Mutating a nanobody against a DUF6082 family protein

The target is a DUF6082 family protein from Streptomyces hydrogenans.

Target sequence: MKTSTAILVATAVAAAGFWRAGNWRRQSLRLAEEQHQQQLRLGTARLHQEMLTSMEADPEHWAIWAKDGRSPEQMGEFIRVNKQISYHHVSFELGLVTEAELRVRARSVMERDAVRRFWADTRAFRAEETQSPLTTMFMEIFDREYVAAILRVSKAVTEKASA

Starting nanobody, numbered sequentially along the chain: QVQLQESGGGLVQPGGSLRLSCAASGSISGIIGRGWYRQPPGKQREWVATIIIYGQIEYADSVKGRFAISRDNAKNTVYLQMNDLKPEDTAVYYCNAHLDNGQSWGQGTQVTVSS

Computed backbone of the complex, before any changes:
């Protein structure tokens, strides 16, 4: 009877140890996969930034990349804005900024006319191509601040015209 | 091209209510905000209320608590419920739609608050 109790306790302790070891191994595998995916995202973002930097440094070819009547100078402007927005996107996807901080950054960049023009040209395409929950959230945060900025500018223009 | 048509204006006694409607047609997918402005007799046009595509609503201080803006996306229609109307609410009411590169306006509907 005391021996039976000792066997049951020892079995319970061993079973708990197996569950803890199994849980920690599963956690470690999940973390490794998450780190691998983050490394892939960072590597891809670096390649994209390098491509945009190469395009920005090659004004002779801005006309080739320009579409819908954009001048080469407007294309250079769009490349620079795209670099900035892509940086904020990757920073958010990697968990380096919170939603609240992203909103502040979005509000700041949307005060620039060049950023609003770029966003206006690309927002429908971005909405159609959104694939992940974090990219969807990023797009929604930036689009909310874009709309707010457009409306602030429109109200100011309307009030000035009425005066 | 966005076309806006207001309806629902009229004559009402002080303390009364009216509901304005604004139906949108044409290229409506580019609209990022809908709103109401008014022009009182002999005064410049003033902002009344705005609803943006994300659902946030703002009101001018003069109408807060008395006016309510709402929308019906299935009908592409925005409403302005005006309660506790006062003589100073007498104006031509215009709806508008904000787009990325400008605004569209309706023709206006007269609201008169008089005894």
């Amino acid at each position: 009877m005391k021996t039976s109790t000792a066997i049951l306790v020892a079995t319970a302790v061993a079973a708990a140890g197996f569950w803890r070891a199994g849980n920690w191994r599963r956690q470690s595998l999940r973390l490794a996969e998450e780190q691998h995916q983050q490394q892939l995202r960072l590597g891809t973002a670096r390649l994209h930034q390098e491509m945009l930097t190469s395009m920005e440094a090659d004004p002779e070819h801005w006309a080739i990349w320009a579409k819908d009547g954009r001048s080469p100078e407007q294309m250079g402007e769009f490349i620079r804005v795209n670099k900035q927005i892509s940086y904020h996107h990757v920073s958010f996807e990697l968990g380096l900024v919170t939603e609240a901080e992203l909103r502040v950054r979005a509000r700041s960049v949307m005060e620039r006319d060049a950023v609003r023009r770029f966003w206006a040209d690309t927002r429908a395409f971005r909405a159609e191509e959104t694939q992940s929950p974090l990219t969807t959230m990023f797009m929604e945060i930036f689009d909310r601040e874009y709309v707010a900025a457009i409306l602030r500018v429109s109200k100011a223009v309307t009030e000035k015209a009425s005066a | 091209q966005v076309q806006l048509q207001e309806s629902g204006g009229g004559l009402v006694q002080p303390g009364g209510s009216l509901r304005l409607s604004c139906a949108a047609s044409g290229s409506i997918s580019g609209i990022i905000g809908r709103g109401w402005y008014r022009q009182p007799p002999g005064k410049q046009r003033e902002w009344v209320a705005t609803i943006i595509i994300y659902g946030q609503i703002e009101y001018a201080d003069s109408v807060k608590g008395r006016f309510a803006i709402s929308r019906d996306n299935a009908k592409n229609t925005v409403y302005l419920q005006m309660n506790d109307l006062k003589p100073e609410d007498t104006a031509v009411y215009y709806c508008n739609a904000h787009l990325d590169n400008g605004q569209s306006w309706g023709q206006g509907t007269q609201v008169t608050v008089s005894s």

All structures and binding effects described here come from prediction, not from measurement.

Trial 1 makes the mutation Y54W in CDR2 of the nanobody, where Tyr54 hydrogen-bonds to the target's Asp143 and packs against both Asp143 and Arg144. If Y54W is made, binding is likely to be poorer than for the parent sequence, meaning the best design so far. The variant has no reliable placement on the target. Tryptophan is still aromatic, but it may be too bulky and lacks the hydroxyl that tyrosine can offer a carboxylate.

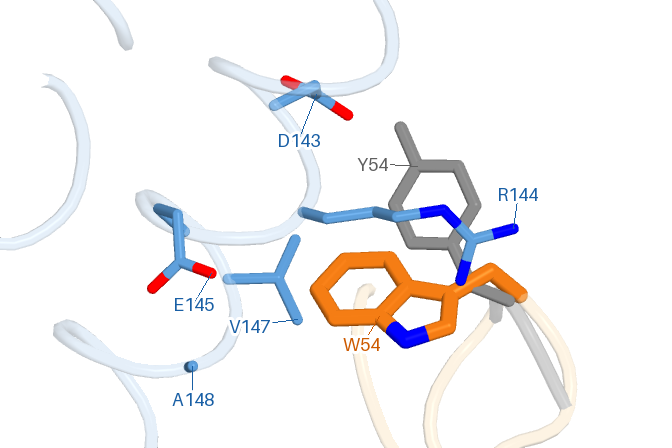
Y54W overlaid on the parent's pose near Asp143 and Arg144, with the old side chain gray, the new one orange and target residues blue. Throughout, dashed lines are the polar contacts of just the one model drawn; some don't hold up in repeat predictions, and the text doesn't count them.

Trial 2 makes I32L in CDR1, where Ile32 rests against the target's Val147 and Ile150. Introduce I32L and the prediction is no real shift in binding, so the parent stays. Leu32 meets Tyr146 and Val147, while the nanobody's Asp100 stops packing against Tyr146. This hydrophobic patch seems to accept either isomer.

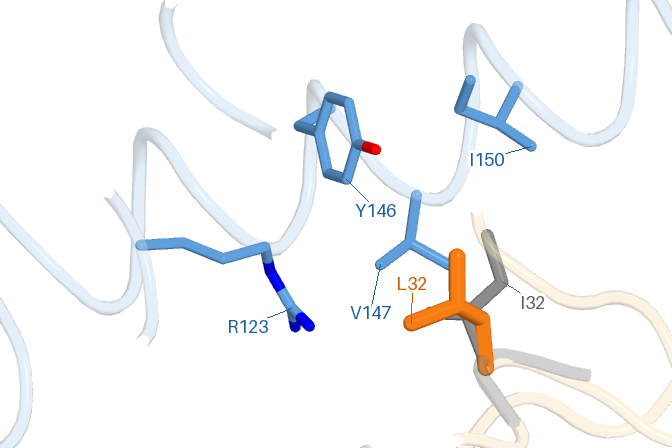
I32L beside the target's Tyr146, Val147 and Ile150.

Trial 3 combines H98Y, D100N and Q103H in CDR3. His98 packs against the target's Leu151, and Gln103 hydrogen-bonds to Thr158. Asp100 touches Ala120 and Tyr146, hydrogen-bonds to the latter and forms a salt bridge with Arg123. In this variant, predicted recognition of the target is poorer. No dependable pose emerges, and the loss cannot be assigned to any one mutation.

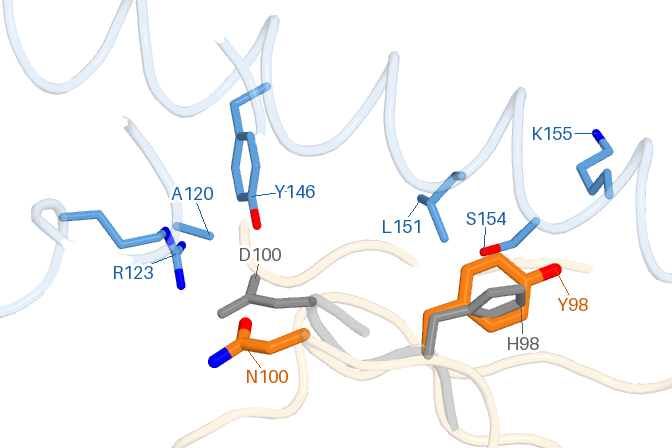
D100N and H98Y overlaid on the parent's pose near the target's Arg123, Tyr146 and Leu151.

Trial 4 makes Q56D in CDR2, where Gln56 only grazes the target's Arg144. Once Q56D is in the sequence, affinity is expected to be higher. Asp56 forms a salt bridge with Arg144, so the gain probably comes from turning a marginal neutral contact into a charge pair. This variant becomes the parent sequence.

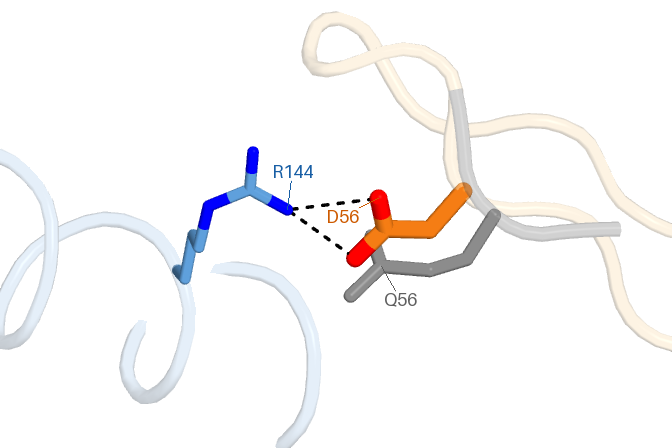
Q56D beside the target's Arg144.

Trial 5 makes Y54N. In the new parent, Tyr54 lies against the target's Glu140, Asp143 and Arg144 and hydrogen-bonds to Asp143. If Y54N is made, binding is likely to be much poorer. The complex has no well-defined pose. Asparagine can donate hydrogen bonds, but presumably lacks the reach and broad packing face of tyrosine.

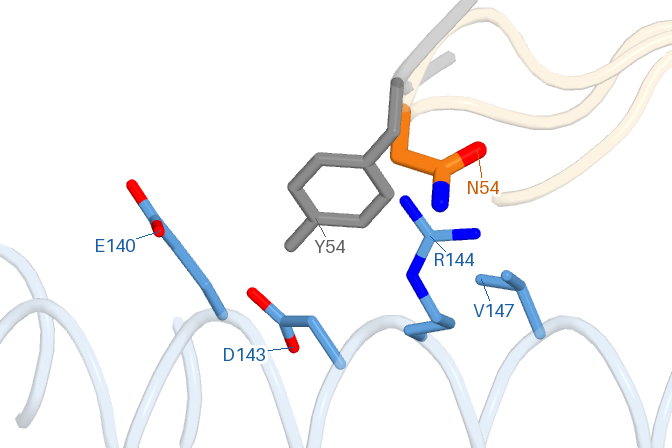
Y54N among the target's Glu140, Asp143 and Arg144.

Trial 6 combines I32L, Y54H and D100K. Ile32 contacts the target's Val147 and Ile150, Tyr54 its Glu140, Asp143 and Arg144, and Asp100 its Ala120 and Tyr146. Introduce all three and the prediction is a steep decline in binding, with no trustworthy pose. Losing the tyrosine and placing a positive charge near the target's Arg123 are both plausible causes, which this trial cannot separate.

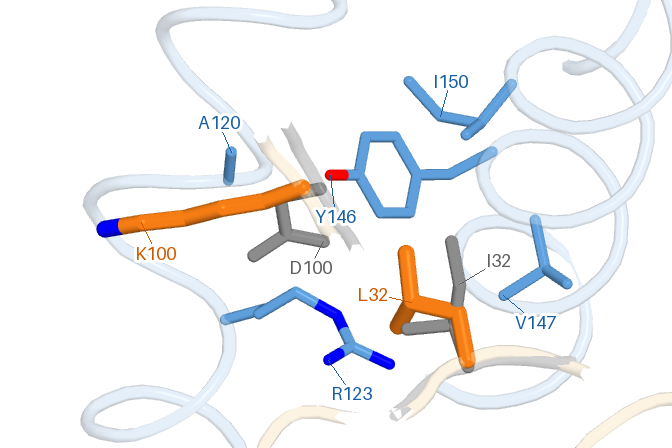
D100K and I32L overlaid on the parent's pose near the target's Arg123, Tyr146 and Ile150.

Trial 7 makes I32L alone, now alongside Asp56, with Ile32 again lying on the target's Val147 and Ile150. In the I32L variant, predicted recognition is essentially intact, and the parent is kept. Leu32 holds both contacts. The nanobody's Asp100 loses its packing against Ala120 and Tyr146 and its hydrogen bond to Tyr146, which suggests that these interactions contribute little.

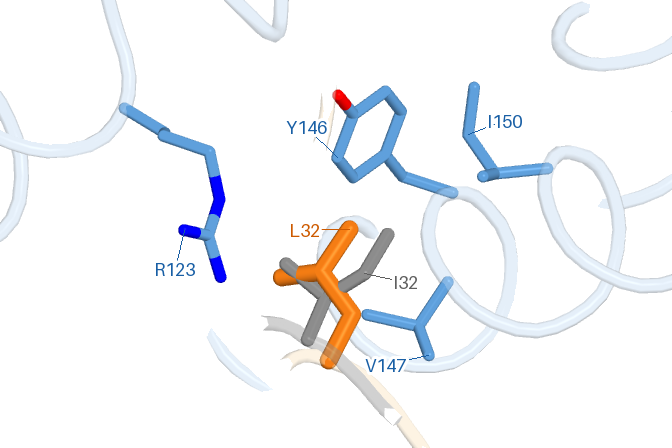
I32L beside the target's Val147 and Ile150.

Trial 8 combines I32L, I53L and Y54H. Ile32 sits on the target's Val147 and Ile150, Ile53 brushes Arg123 and Asp143, and Tyr54 spans Glu140, Asp143 and Arg144. Once these mutations are in the sequence, affinity is expected to be lower, and the pose is uncertain. Since I32L is tolerated alone, suspicion falls on the CDR2 pair, particularly the shorter ring at position 54.

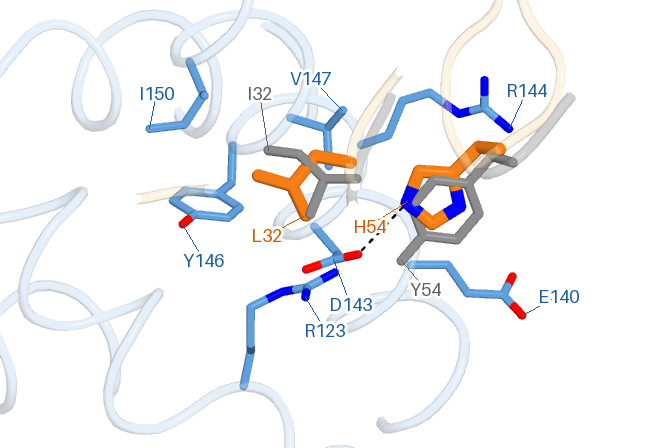
Y54H and I32L near the target's Asp143, Arg144, Val147 and Ile150.

Trial 9 combines I32L, I52S and D100P. Ile32 packs against the target's Val147 and Ile150, Ile52 against Val147 and Leu151, and Asp100 against Ala120 and Tyr146, with a hydrogen bond to Tyr146. If all three mutations are made, binding is likely to be much better. Leu32 now covers Tyr146, Val147 and Ile150, whereas Ser52 and Pro100 touch the target only lightly. The nanobody's Ile53 and Tyr54 gain packing against Val147, and its His98 against Ser154. A smaller residue at 52 may let its neighbours settle closer, and proline may stiffen CDR3, but neither effect is isolated. All three mutations pass into the parent sequence.

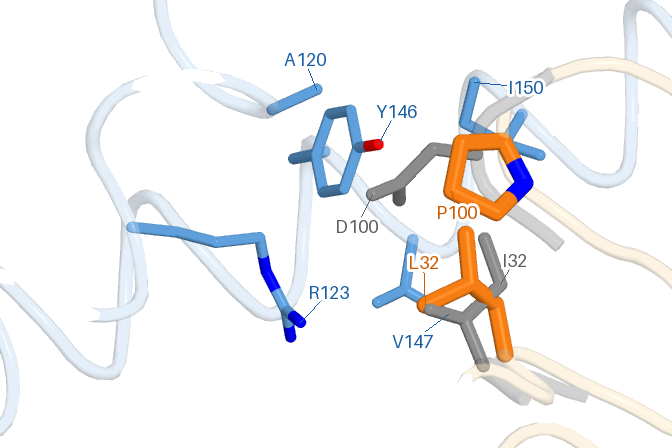
I32L and D100P beside the target's Tyr146, Val147 and Ile150.

Trial 10 combines G33R, I53E and Y54S. Gly33 of CDR1 grazes the target's Leu151, Ile53 packs against Val147, and Tyr54 contacts Asp143, Arg144 and Val147. Introduce this set and the prediction is a large decline in binding, without a credible pose. Two charges arrive beside hydrophobic target residues and the aromatic ring disappears, any of which could be costly.

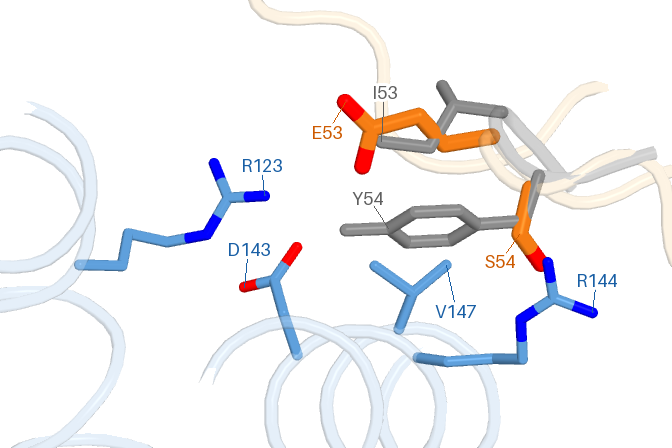
Y54S and I53E overlaid on the parent's pose near the target's Asp143, Arg144 and Val147.

Trial 11 combines L32I, D56L and L99R. Leu32 covers the target's Tyr146, Val147 and Ile150, Asp56 pairs with Arg144, and Leu99 of CDR3 skims Ile150. In this variant, predicted recognition is poorer. Ile32 misses Tyr146, Leu56 only brushes Ala148, and Arg99 stays marginal. The nanobody's His98 stops packing against Ser154, while its Arg45 gains a backbone hydrogen bond to Ser162. The missing salt bridge is a likely contributor, though not the only candidate.

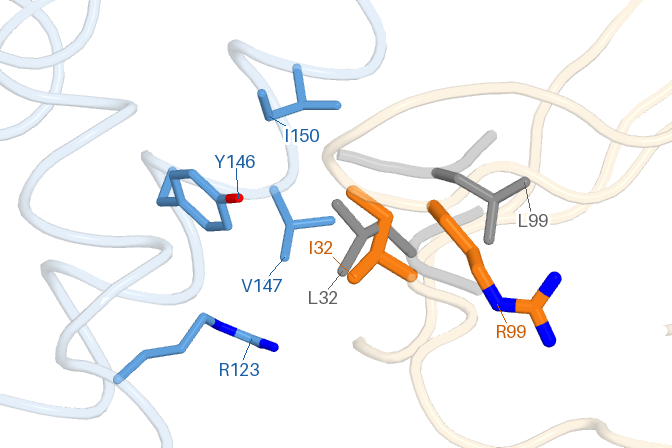
L32I and L99R near the target's Tyr146, Val147 and Ile150.

Trial 12 makes D56N, replacing the aspartate that pairs with the target's Arg144. Once D56N is in the sequence, affinity is expected to be lower. Asn56 hardly reaches Arg144, and the backbone hydrogen bond from the nanobody's Arg45 to Ser162 appears again without making up the loss. Asparagine has nearly the shape of aspartate, so charge appears to be what matters.

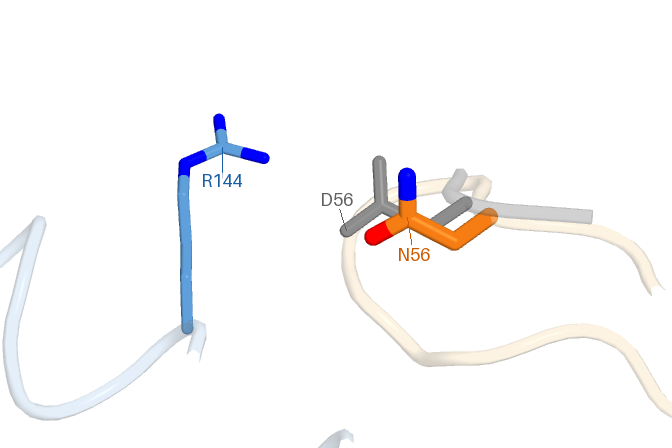
D56N beside the target's Arg144.

Trial 13 combines S52T, I53T and Y54E. Ser52 lightly touches the target's Val147 and Leu151, Ile53 rests on Val147, and Tyr54 engages Asp143, Arg144 and Val147. If these mutations are made, binding is likely to be much poorer. No reliable pose is found. The set removes hydrophobic cover from Val147 and brings an acid near Asp143, and either might be responsible.

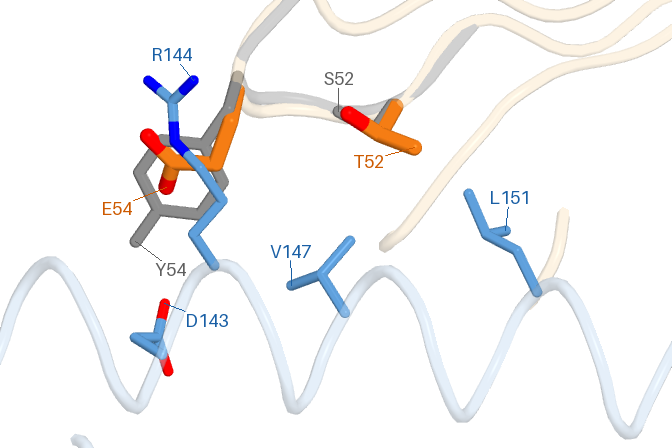
Y54E and S52T overlaid on the parent's pose near the target's Asp143, Val147 and Leu151.

Trial 14 makes D56G at the salt bridge to the target's Arg144. Introduce D56G and the prediction is a decline in binding. Gly56 has no lasting contact with the target, which again points to the value of the carboxylate.

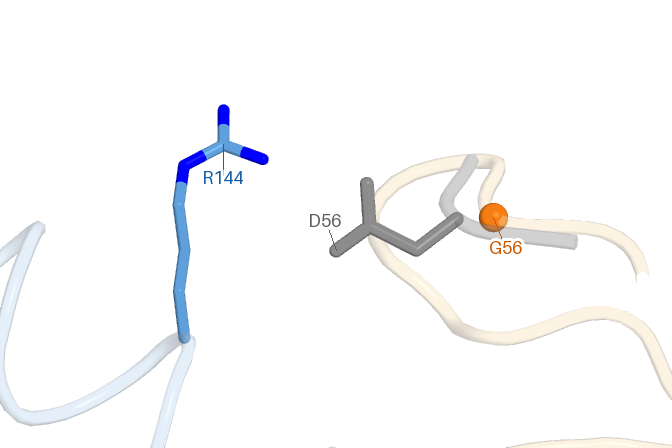
D56G beside the target's Arg144.

Trial 15 combines Y54N, D56Y and Q103G. Tyr54 contacts the target's Asp143, Arg144 and Val147, and Asp56 pairs with Arg144. Gln103 packs against Ser154 and hydrogen-bonds to its backbone and to Thr158. In this variant, predicted recognition is far poorer and the pose is unresolved. Y54N alone gave a large loss in trial 5, so little can be concluded about the other two mutations.

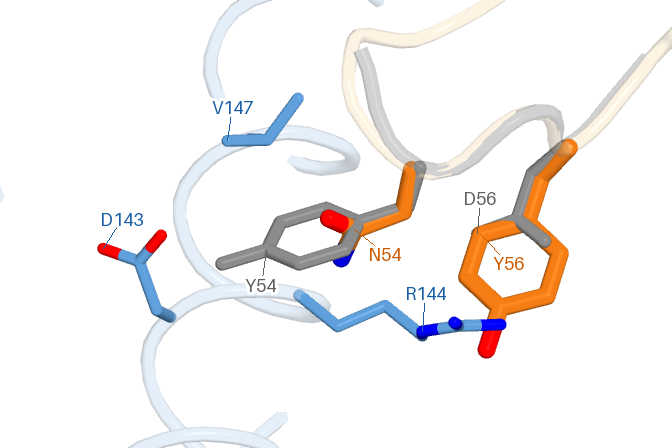
Y54N and D56Y overlaid on the parent's pose near the target's Asp143, Arg144 and Val147.

Trial 16 combines I28V, D56E and L99F. Ile28 of CDR1 has no persistent target contact, Asp56 pairs with the target's Arg144, and Leu99 skims Ile150. Once these mutations are in the sequence, affinity is expected to be about unchanged, and the parent stays. Glu56 keeps the salt bridge, Val28 and Phe99 remain peripheral, and the nanobody's Arg45 adds its backbone hydrogen bond to Ser162. Either acid seems able to serve at position 56.

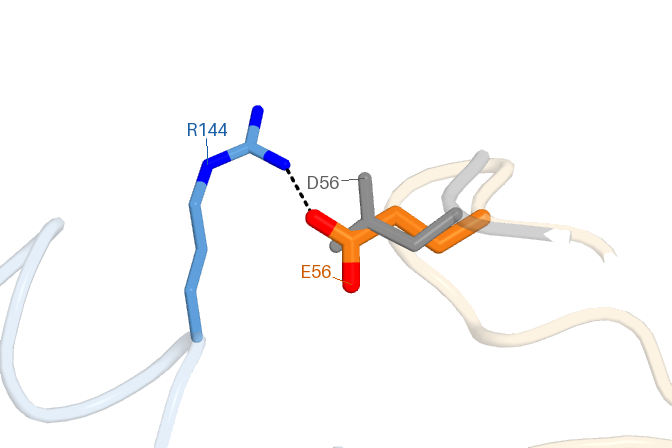
D56E beside the target's Arg144.

Trial 17 makes Y54E, replacing the tyrosine that hydrogen-bonds to the target's Asp143 and packs against Asp143, Arg144 and Val147. If Y54E is made, binding is likely to be much poorer. The variant cannot be placed with confidence. Although Arg144 is close, glutamate gives up the ring and probably repels Asp143.

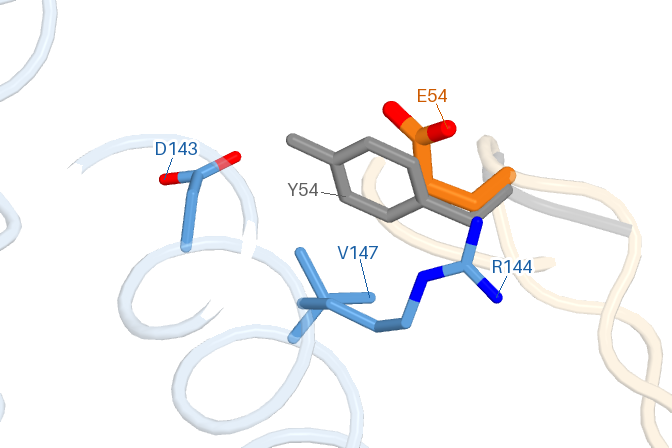
Y54E overlaid on the parent's pose near the target's Asp143, Arg144 and Val147.

The best design overall is that of trial 9, carrying I32L, I52S, Q56D and D100P. It is predicted to bind far better than the starting nanobody, although its modelled interface is only moderately certain.

Final sequence: QVQLQESGGGLVQPGGSLRLSCAASGSISGILGRGWYRQPPGKQREWVATISIYGDIEYADSVKGRFAISRDNAKNTVYLQMNDLKPEDTAVYYCNAHLPNGQSWGQGTQVTVSS

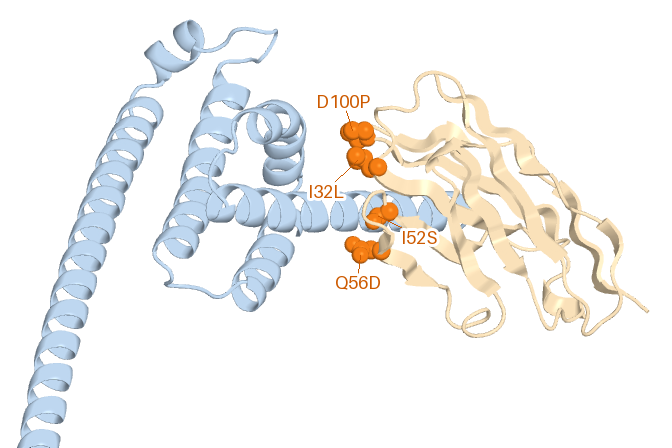
The final complex, with the target pale blue, the nanobody pale orange and the mutated side chains as orange spheres.

The predictions favor a binder that follows the target's helix from Asp143 to Ser162. They support two nanobody positions most clearly: tyrosine at 54, to pack over the target's Asp143, Arg144 and Val147 and hydrogen-bond to Asp143, and an acid at 56, to pair with Arg144. Aliphatic side chains at 32 and 53 suit the target's patch of Tyr146, Val147 and Ile150. Serine at 52 and proline at 100 are favored as a set with Leu32, with their separate contributions unknown.

Further along the helix, the nanobody's Thr50 and His98 meet the target's Leu151, His98 and Gln103 hydrogen-bond to Ser154, and Gln103 also bonds to Thr158. The framework residues Tyr37, Gln44, Trp47 and Trp105 cover the target's Lys155, Thr158, Ser162 and Ala163. None of these nanobody residues is tested singly, so their importance is less certain. The predictions argue most firmly against replacing Tyr54, above all with a short polar or acidic residue, and against removing the negative charge at position 56.